How does an antibody grip a surface that is partly oily and partly charged? The target, an ACB domain-containing protein, offers a site where leucines and aromatic rings on helices lie among lysines and acidic loop residues. Covering the nonpolar groups releases water, which is favorable, but any polar group buried along the way needs a new partner.

Target sequence: MSDLETKFKAAAEEVNKLTTKPNNEELLSLYAHFKQATKGQDRGERPGFMDFKARAKYDAWAALGTMTSKEAMEKYIEIVEDLKKKYPINAST

Starting antibody Fv: VH: QVQLVQSGAEVKKPGASVKVSCKAFGYVFLFYAIHWVRQAPGQGLEWVGWIDIFFNEINYAQKFQGRVTMTRDTSISTAYMELSRLRSDDTAVYYCARLATKNEPDDIWGQGTMVTVSS VL: DIQMTQSPSSVSASVGDRVTIACRASESIGDYLNWYQQRPGKAPQLLIYAASSLQSGVPSRFSGSGSGTDFTLTINSLQPEDFATYYCQQEFSGPVTFGGGTKLEIK

Predicted complex (target, then binder):
Amino acid sequence: MSDLETKFKAAAEEVNKLTTKPNNEELLSLYAHFKQATKGQDRGERPGFMDFKARAKYDAWAALGTMTSKEAMEKYIEIVEDLKKKYPINAST
Amino acid sequence: QVQLVQSGAEVKKPGASVKVSCKAFGYVFLFYAIHWVRQAPGQGLEWVGWIDIFFNEINYAQKFQGRVTMTRDTSISTAYMELSRLRSDDTAVYYCARLATKNEPDDIWGQGTMVTVSS
Amino acid sequence: DIQMTQSPSSVSASVGDRVTIACRASESIGDYLNWYQQRPGKAPQLLIYAASSLQSGVPSRFSGSGSGTDFTLTINSLQPEDFATYYCQQEFSGPVTFGGGTKLEIK
């Protein structure tokens, strides 16, 4: 496992410890980069128009286009570090 | 290892309340909804409701409106379902689940929590 | 609410048989239909999503068909591990609803 992949997995775990839930825009960006990092362009069909929330998630991911897995991991880590400044994780327990 | 781990079995008297917890492991809890589905002994699956953690949306099946509350604590990746004014016909196994969707076809179910309501 | 009606409620069959289970929605749900298998004492597991797509790891003897209101799960050449209860479930609109289940028993 590369050093980058190790940092990416650690960042994904730290998201679960944020003291406050990020807003929708922050979450869509975080979700999109996570999916690009782990699934790339293997996105399946765009969800039907009746499922507006699934569409929003898909469209945020699709907007990253051909971003590489490496770039997506780097961006994901950066986003998590920024979120930790806004919503610090609980360091004690 | 992706899993949902639920709190242990409960025995309650009619009129009491029960709160079942559901802790997520191995995936980003914030990204997905948690559904609650119950199954009375020898019976089929019955949807109780869901909490969409991503969009902060909650919906209950009409049968449970006014008696069920679904909450979550994102700092510990845990969802909760509380059912009040219990009746004997609430006796069931209660599952939490991340249900599959067309675009994300991986389902994850908790092990189930038996809630027994008897006098 | 969208009502999901499964038939039959139970089937008695032998290893090697072909079994067909039906599910009908009270209104069109396109292909937003999932099939679950539940073994005694266990949580349900997804078999088929989007009416006809096999979940990863599910044997090819399972197949799903249909769209709109009428759906079918077919099990070809029944195996001992297939004796379980099967549920259809729609994800087209809230509230999510399940069929009543079909219990598949050994003859």

Every structure and binding effect here is a computer prediction, not a measurement. Binder residues are labeled heavy or light and numbered sequentially along each chain. Each variant is made from the working design, the best one so far, and compared with it.

## Heavy Phe31 to Asn

Changing heavy Phe31 to Asn is predicted to destabilize the complex severely. In CDR-H1, the ring rests against target Leu30, Tyr31 and Phe34, while its backbone hydrogen-bonds to target Lys57. The variant cannot be placed reliably, but a small amide probably covers this nonpolar patch poorly. Phe stays.

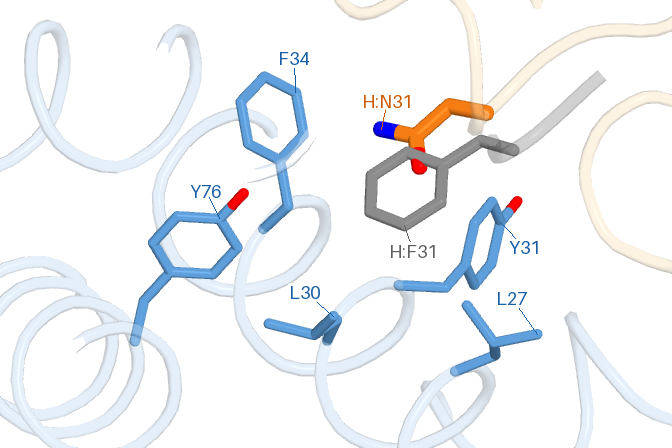
Heavy Phe31 to Asn near target Leu30, Tyr31 and Phe34, with the old side chain gray, the new one orange and target residues blue. Only one of the repeated predictions is pictured each time, with dashes for its possible hydrogen bonds; the text goes by what most predictions agree on, which may be fewer bonds.

## Light Phe92 to Met

With light Phe92 changed to Met, modeled binding appears essentially unaffected. This CDR-L3 ring only grazes target Met50, and its replacement makes no lasting contact, so there seems little to lose. Although heavy Leu30 gains contact with target Val15, the change is not kept.

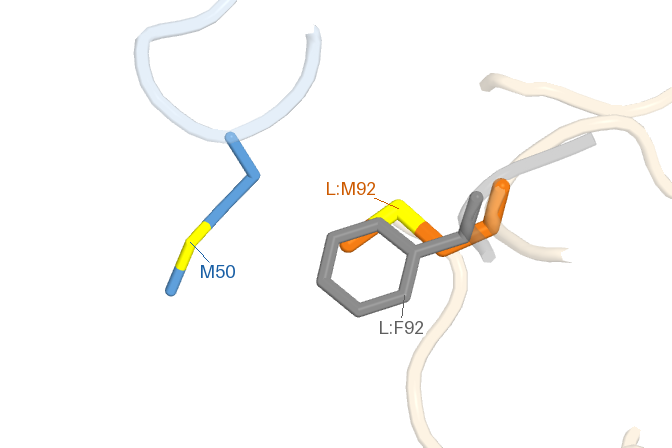
Light Phe92 to Met, with target Met50.

## Heavy Phe54 to Val

Swapping heavy Phe54 to Val is expected to leave a much weaker binder. The CDR-H2 ring lies against target Leu27, Leu28, Tyr31 and Lys57, and its backbone hydrogen-bonds to target Lys21. No dependable complex emerges with Val, which is nonpolar but presumably too short to span these residues. Phe remains.

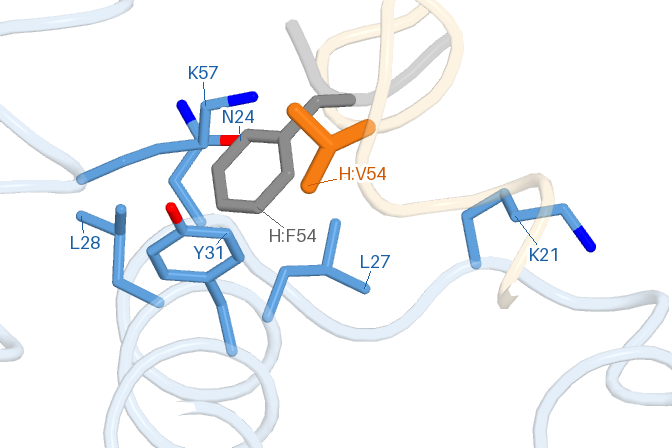
Heavy Phe54 to Val, with target Leu27, Leu28, Tyr31 and Lys57.

## Heavy Phe54 to Arg

Once heavy Phe54 is changed to Arg, predicted affinity is far lower. The new contacts are uncertain, but a positive charge is likely a poor match for the target leucines and lysines around the ring. We set it aside.

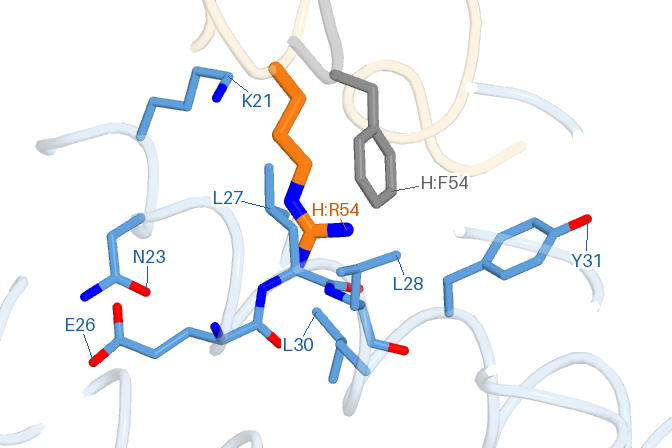
Heavy Phe54 to Arg, laid onto the earlier design's pose, with target Lys21, Leu27, Leu28 and Tyr31.

## Light Tyr32 to Arg

The computed outcome of light Tyr32 to Arg is a much more stable complex. In CDR-L1, Tyr merely brushes target Pro47 and Gly48, whereas Arg forms a salt bridge with target Asp51. Turning a marginal contact into a charge pair plausibly explains the gain. Heavy Leu30 also meets target Val15, and heavy Ser77 hydrogen-bonds to the backbone of target Asn16. This becomes the working design.

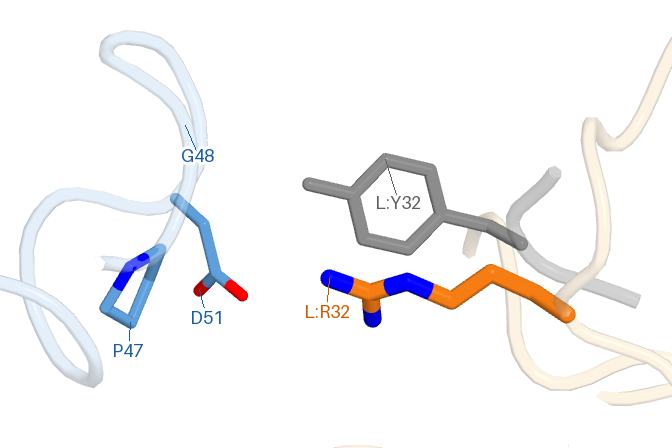
Light Tyr32 to Arg, with target Pro47, Gly48 and Asp51.

## Heavy Tyr27 to Arg

With heavy Tyr27 changed to Arg, predicted binding appears greatly diminished, and no trustworthy arrangement is found. This CDR-H1 residue hydrogen-bonds to target Asn16 through its backbone, as Arg also could, so the contacts do not explain the loss. The ring, which we keep, may support the loop's shape.

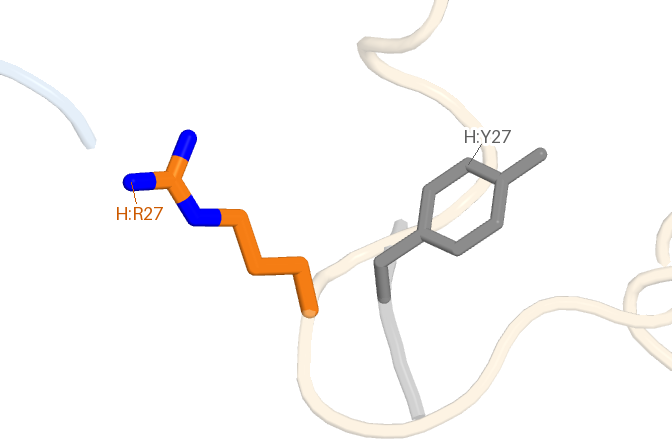
Heavy Tyr27 to Arg, with no target residue close enough to draw.

## Heavy Phe31 to Met

Swapping heavy Phe31 to Met is predicted to give a far weaker binder, whose position on the target is unresolved. Met is nonpolar, yet it fares badly just as Asn does. We infer that the patch at target Tyr31 and Phe34 prefers a flat, rigid ring, and Phe stays.

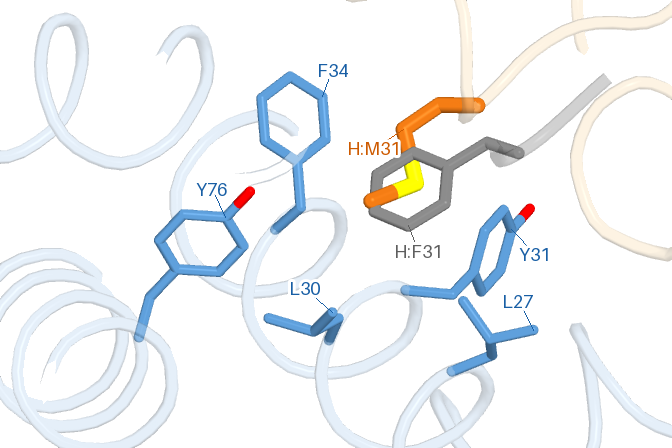
Heavy Phe31 to Met, with target Leu30, Tyr31 and Phe34.

## Heavy Phe54 to Tyr

After heavy Phe54 is changed to Tyr, computed affinity falls steeply. The only addition is a hydroxyl at the ring's tip, which may clash or lack a partner near target Leu27 and Leu28. Without a reliable structure, this is conjecture. The change is dropped.

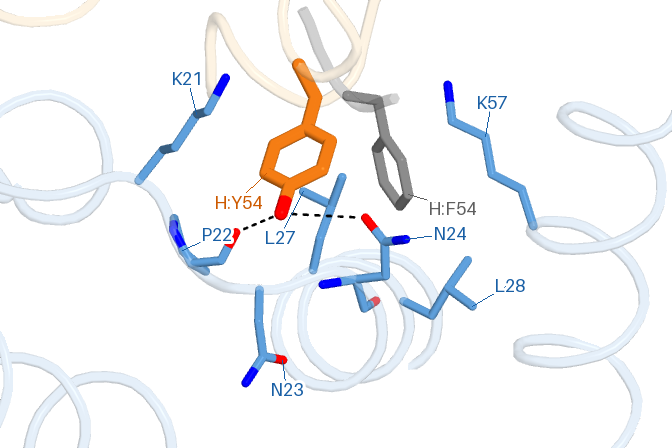
Heavy Phe54 to Tyr, with target Asn24, Leu27, Leu28 and Lys57.

## Heavy Asn56 to Asp

Changing heavy Asn56 to Asp stabilizes the modeled complex. In CDR-H2, Asn already leans on target Lys21. Asp has nearly the same shape, preserves that contact and adds a salt bridge to the same lysine, the likely source of the benefit. It joins the working design.

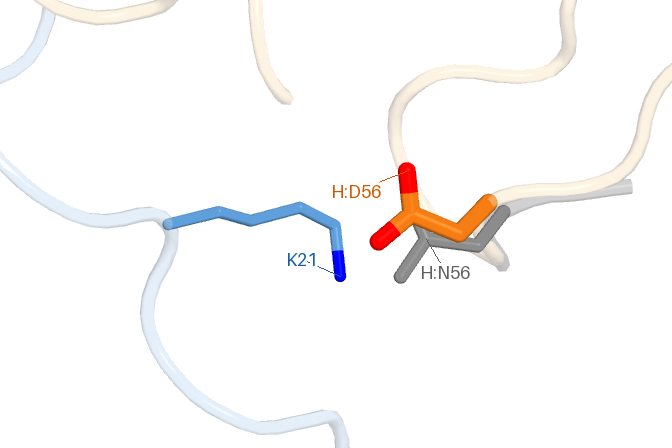
Heavy Asn56 to Asp, with target Lys21.

## Heavy Phe54 to Glu and Glu104 to Leu

In the presence of heavy Phe54 to Glu and heavy Glu104 to Leu, predicted binding is sharply diminished, with no credible bound structure. The first puts a charge where a ring met target leucines. The second, in CDR-H3, removes a carboxylate that in the starting design pairs with target Tyr31 and Lys35. Either could be costly, and neither is kept.

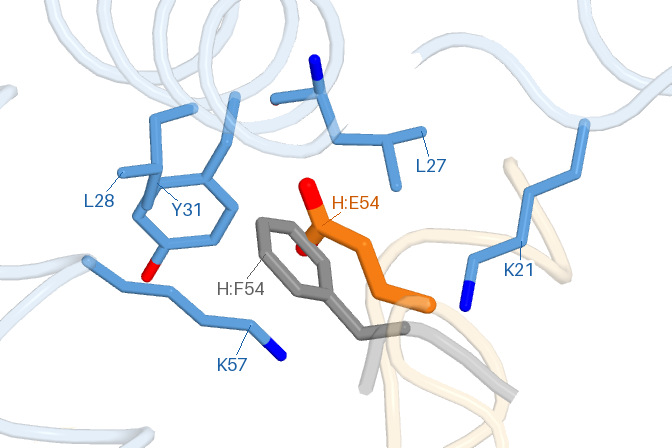
Heavy Phe54 to Glu, with target Leu27, Leu28, Tyr31 and Lys57.

## Heavy Leu30 to Trp and Phe31 to His

Swapping heavy Leu30 to Trp and heavy Phe31 to His is expected to weaken the binder greatly. Leu touches target Val15, Pro22 and Leu27. Trp keeps the latter two, reaches target Leu18 and Lys21, and hydrogen-bonds to the backbone of target Val15. His, however, loses target Leu30, and heavy Phe54 loses target Tyr31. The added contacts apparently cannot offset poorer central packing, though we cannot blame either change alone. Both are discarded.

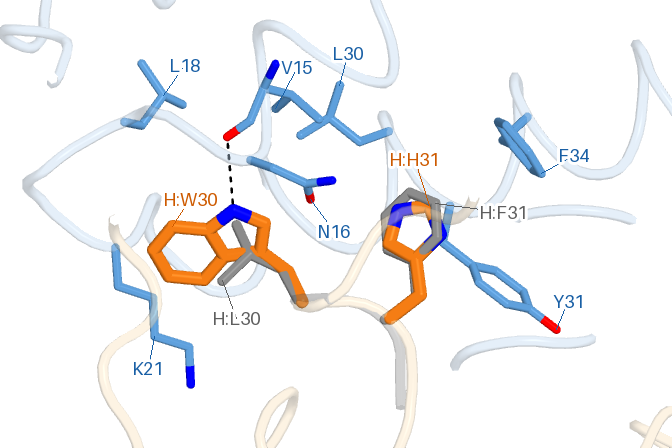
Heavy Leu30 to Trp and Phe31 to His, with target Val15, Leu18, Leu30, Tyr31 and Phe34.

## Heavy Leu30 to Ile and Asn103 to Tyr

Once heavy Leu30 to Ile and heavy Asn103 to Tyr are in the sequence, predicted affinity is higher. Ile keeps the leucine's neighbors and adds target Lys21. In CDR-H3, Asn hydrogen-bonds to the backbone of target Glu45, while Tyr instead lies against target Pro47, Asp51 and Ala54 and hydrogen-bonds to that aspartate.

Salt bridges shift too: heavy Asp52 gains target Lys53, heavy Glu104 gains target Lys57, and heavy Lys102 loses target Glu45. Broader packing may explain the improvement, but the credit cannot be divided. Both changes enter the working design.

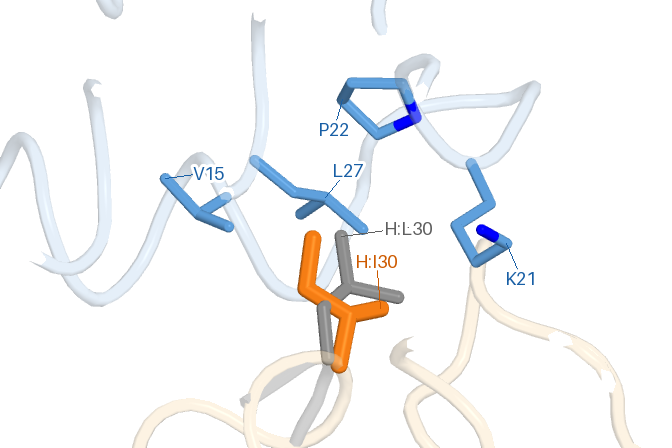
Heavy Leu30 to Ile, with target Val15, Lys21, Pro22 and Leu27.

## Heavy Phe54 to His

The predicted outcome of heavy Phe54 to His is a less stable complex. His retains the backbone hydrogen bond to target Lys21 and touches target Leu27, Leu28 and Lys57, but loses target Tyr31. A smaller, more polar ring seems only a partial substitute, so Phe remains.

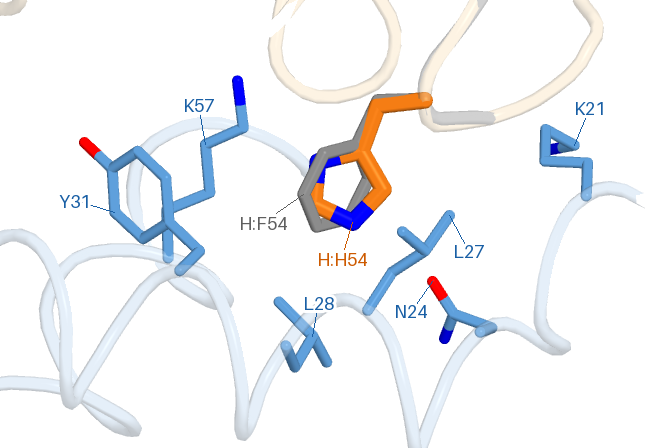
Heavy Phe54 to His, with target Leu27, Leu28, Tyr31 and Lys57.

## Heavy Phe31 to Val and Asp56 to Glu

With heavy Phe31 changed to Val and heavy Asp56 to Glu, modeled binding appears much diminished. Glu preserves the salt bridge to target Lys21. Val touches target Leu27 and Tyr31 but gives up target Leu30 and Phe34. The missing ring is the likelier cause, although this pair does not isolate it. We keep neither.

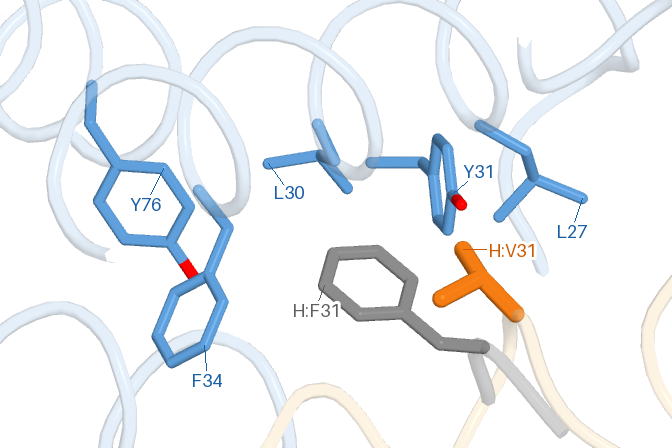
Heavy Phe31 to Val, with target Leu27, Leu30, Tyr31 and Phe34.

## Heavy Phe54 to Trp

Swapping heavy Phe54 to Trp is predicted to leave about as good a binder. Trp keeps the contacts of Phe, including target Tyr31, and adds a hydrogen bond to target Asn24. Nearby, heavy Phe55 and Asp56 lose packing against target Lys57 and Lys21 respectively, perhaps canceling the gain. A larger ring evidently fits, but the working design is unchanged.

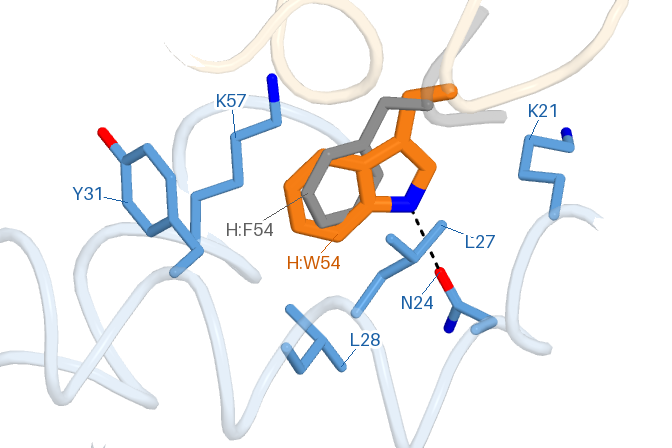
Heavy Phe54 to Trp, with target Asn24, Leu27, Leu28 and Tyr31.

## Heavy Val28 to Thr and Ile30 to Leu

Once heavy Val28 is changed to Thr and heavy Ile30 to Leu, computed affinity is about the same. Val sits against target Val15 and Phe34, while the more polar Thr only skims target Val15 and Asn16. Leu keeps the contacts of Ile except target Lys21. These CDR-H1 positions seem to tolerate replacements of similar size, at least together. Neither is carried forward.

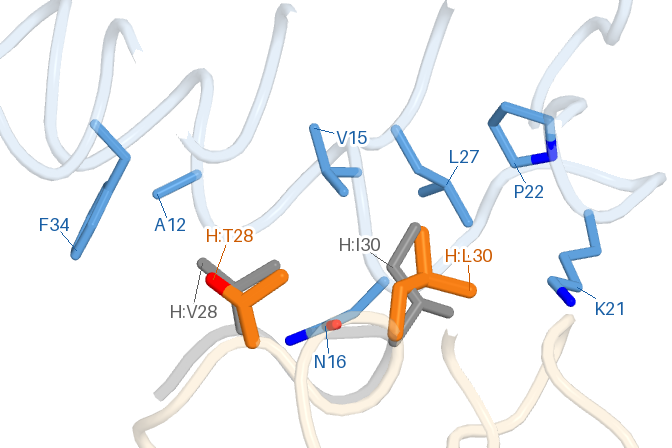
Heavy Val28 to Thr and Ile30 to Leu, with target Val15, Asn16, Lys21, Leu27 and Phe34.

## Heavy Val28 to Ile

Changing heavy Val28 to Ile leaves the predicted stability of the complex roughly unchanged. The longer side chain keeps target Val15 and Phe34 and reaches target Ala12. Meanwhile, framework residues heavy Thr74 and Ser75 lose hydrogen bonds to the backbone of target Leu18, possibly an even trade. Val stays.

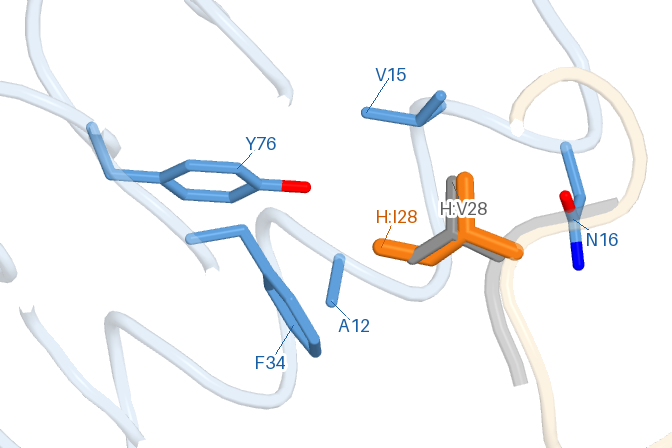
Heavy Val28 to Ile, with target Ala12, Val15 and Phe34.

## Heavy Tyr103 to Gly and Glu104 to Asp

In the presence of heavy Tyr103 to Gly and heavy Glu104 to Asp, computed binding is greatly diminished. Gly forfeits the ring's contacts with target Pro47, Asp51 and Ala54 and scarcely reaches target Lys35. Asp still hydrogen-bonds to target Tyr31, but its salt bridge is to target Lys35 instead of Lys57. Lost packing and a looser CDR-H3 are plausible causes, though the shorter acid may contribute. Both are rejected.

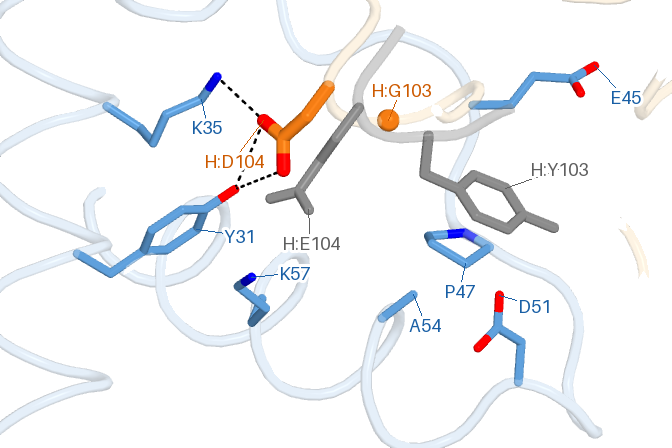
Heavy Tyr103 to Gly and Glu104 to Asp, with target Tyr31, Lys35, Pro47, Asp51 and Lys57.

## The resulting design

The best design overall carries light Tyr32 to Arg, heavy Asn56 to Asp, heavy Leu30 to Ile and heavy Asn103 to Tyr. It is predicted to bind far better than the start, and its interface is modeled with confidence.

Final sequence: VH: QVQLVQSGAEVKKPGASVKVSCKAFGYVFIFYAIHWVRQAPGQGLEWVGWIDIFFDEINYAQKFQGRVTMTRDTSISTAYMELSRLRSDDTAVYYCARLATKYEPDDIWGQGTMVTVSS VL: DIQMTQSPSSVSASVGDRVTIACRASESIGDRLNWYQQRPGKAPQLLIYAASSLQSGVPSRFSGSGSGTDFTLTINSLQPEDFATYYCQQEFSGPVTFGGGTKLEIK

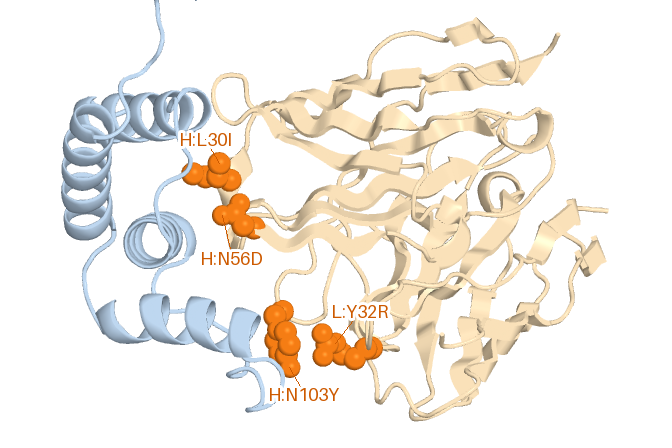
The whole final complex, with the target pale blue, the binder pale orange and side chains that differ from the start as orange spheres.

The predictions favor large, mostly nonpolar rings on the target's helical patch around Tyr31: Phe at heavy 31, and Phe or Trp at heavy 54. Beside them, moderate aliphatic side chains suit heavy 28 and 30, and Tyr is worth preserving at heavy 27. Around this center they favor complementary polar groups, with heavy Asp56 facing target Lys21, heavy Glu104 meeting target Tyr31 and Lys57, and light Arg32 and heavy Tyr103 engaging target Asp51. The evidence for heavy 30, 103 and 104 comes only from paired changes.

They argue against replacing the ring at heavy 31, even with a nonpolar chain, and against a small, charged or hydroxyl-tipped side chain at heavy 54. The favored approach is to keep the aromatic center intact and pair the charges around it.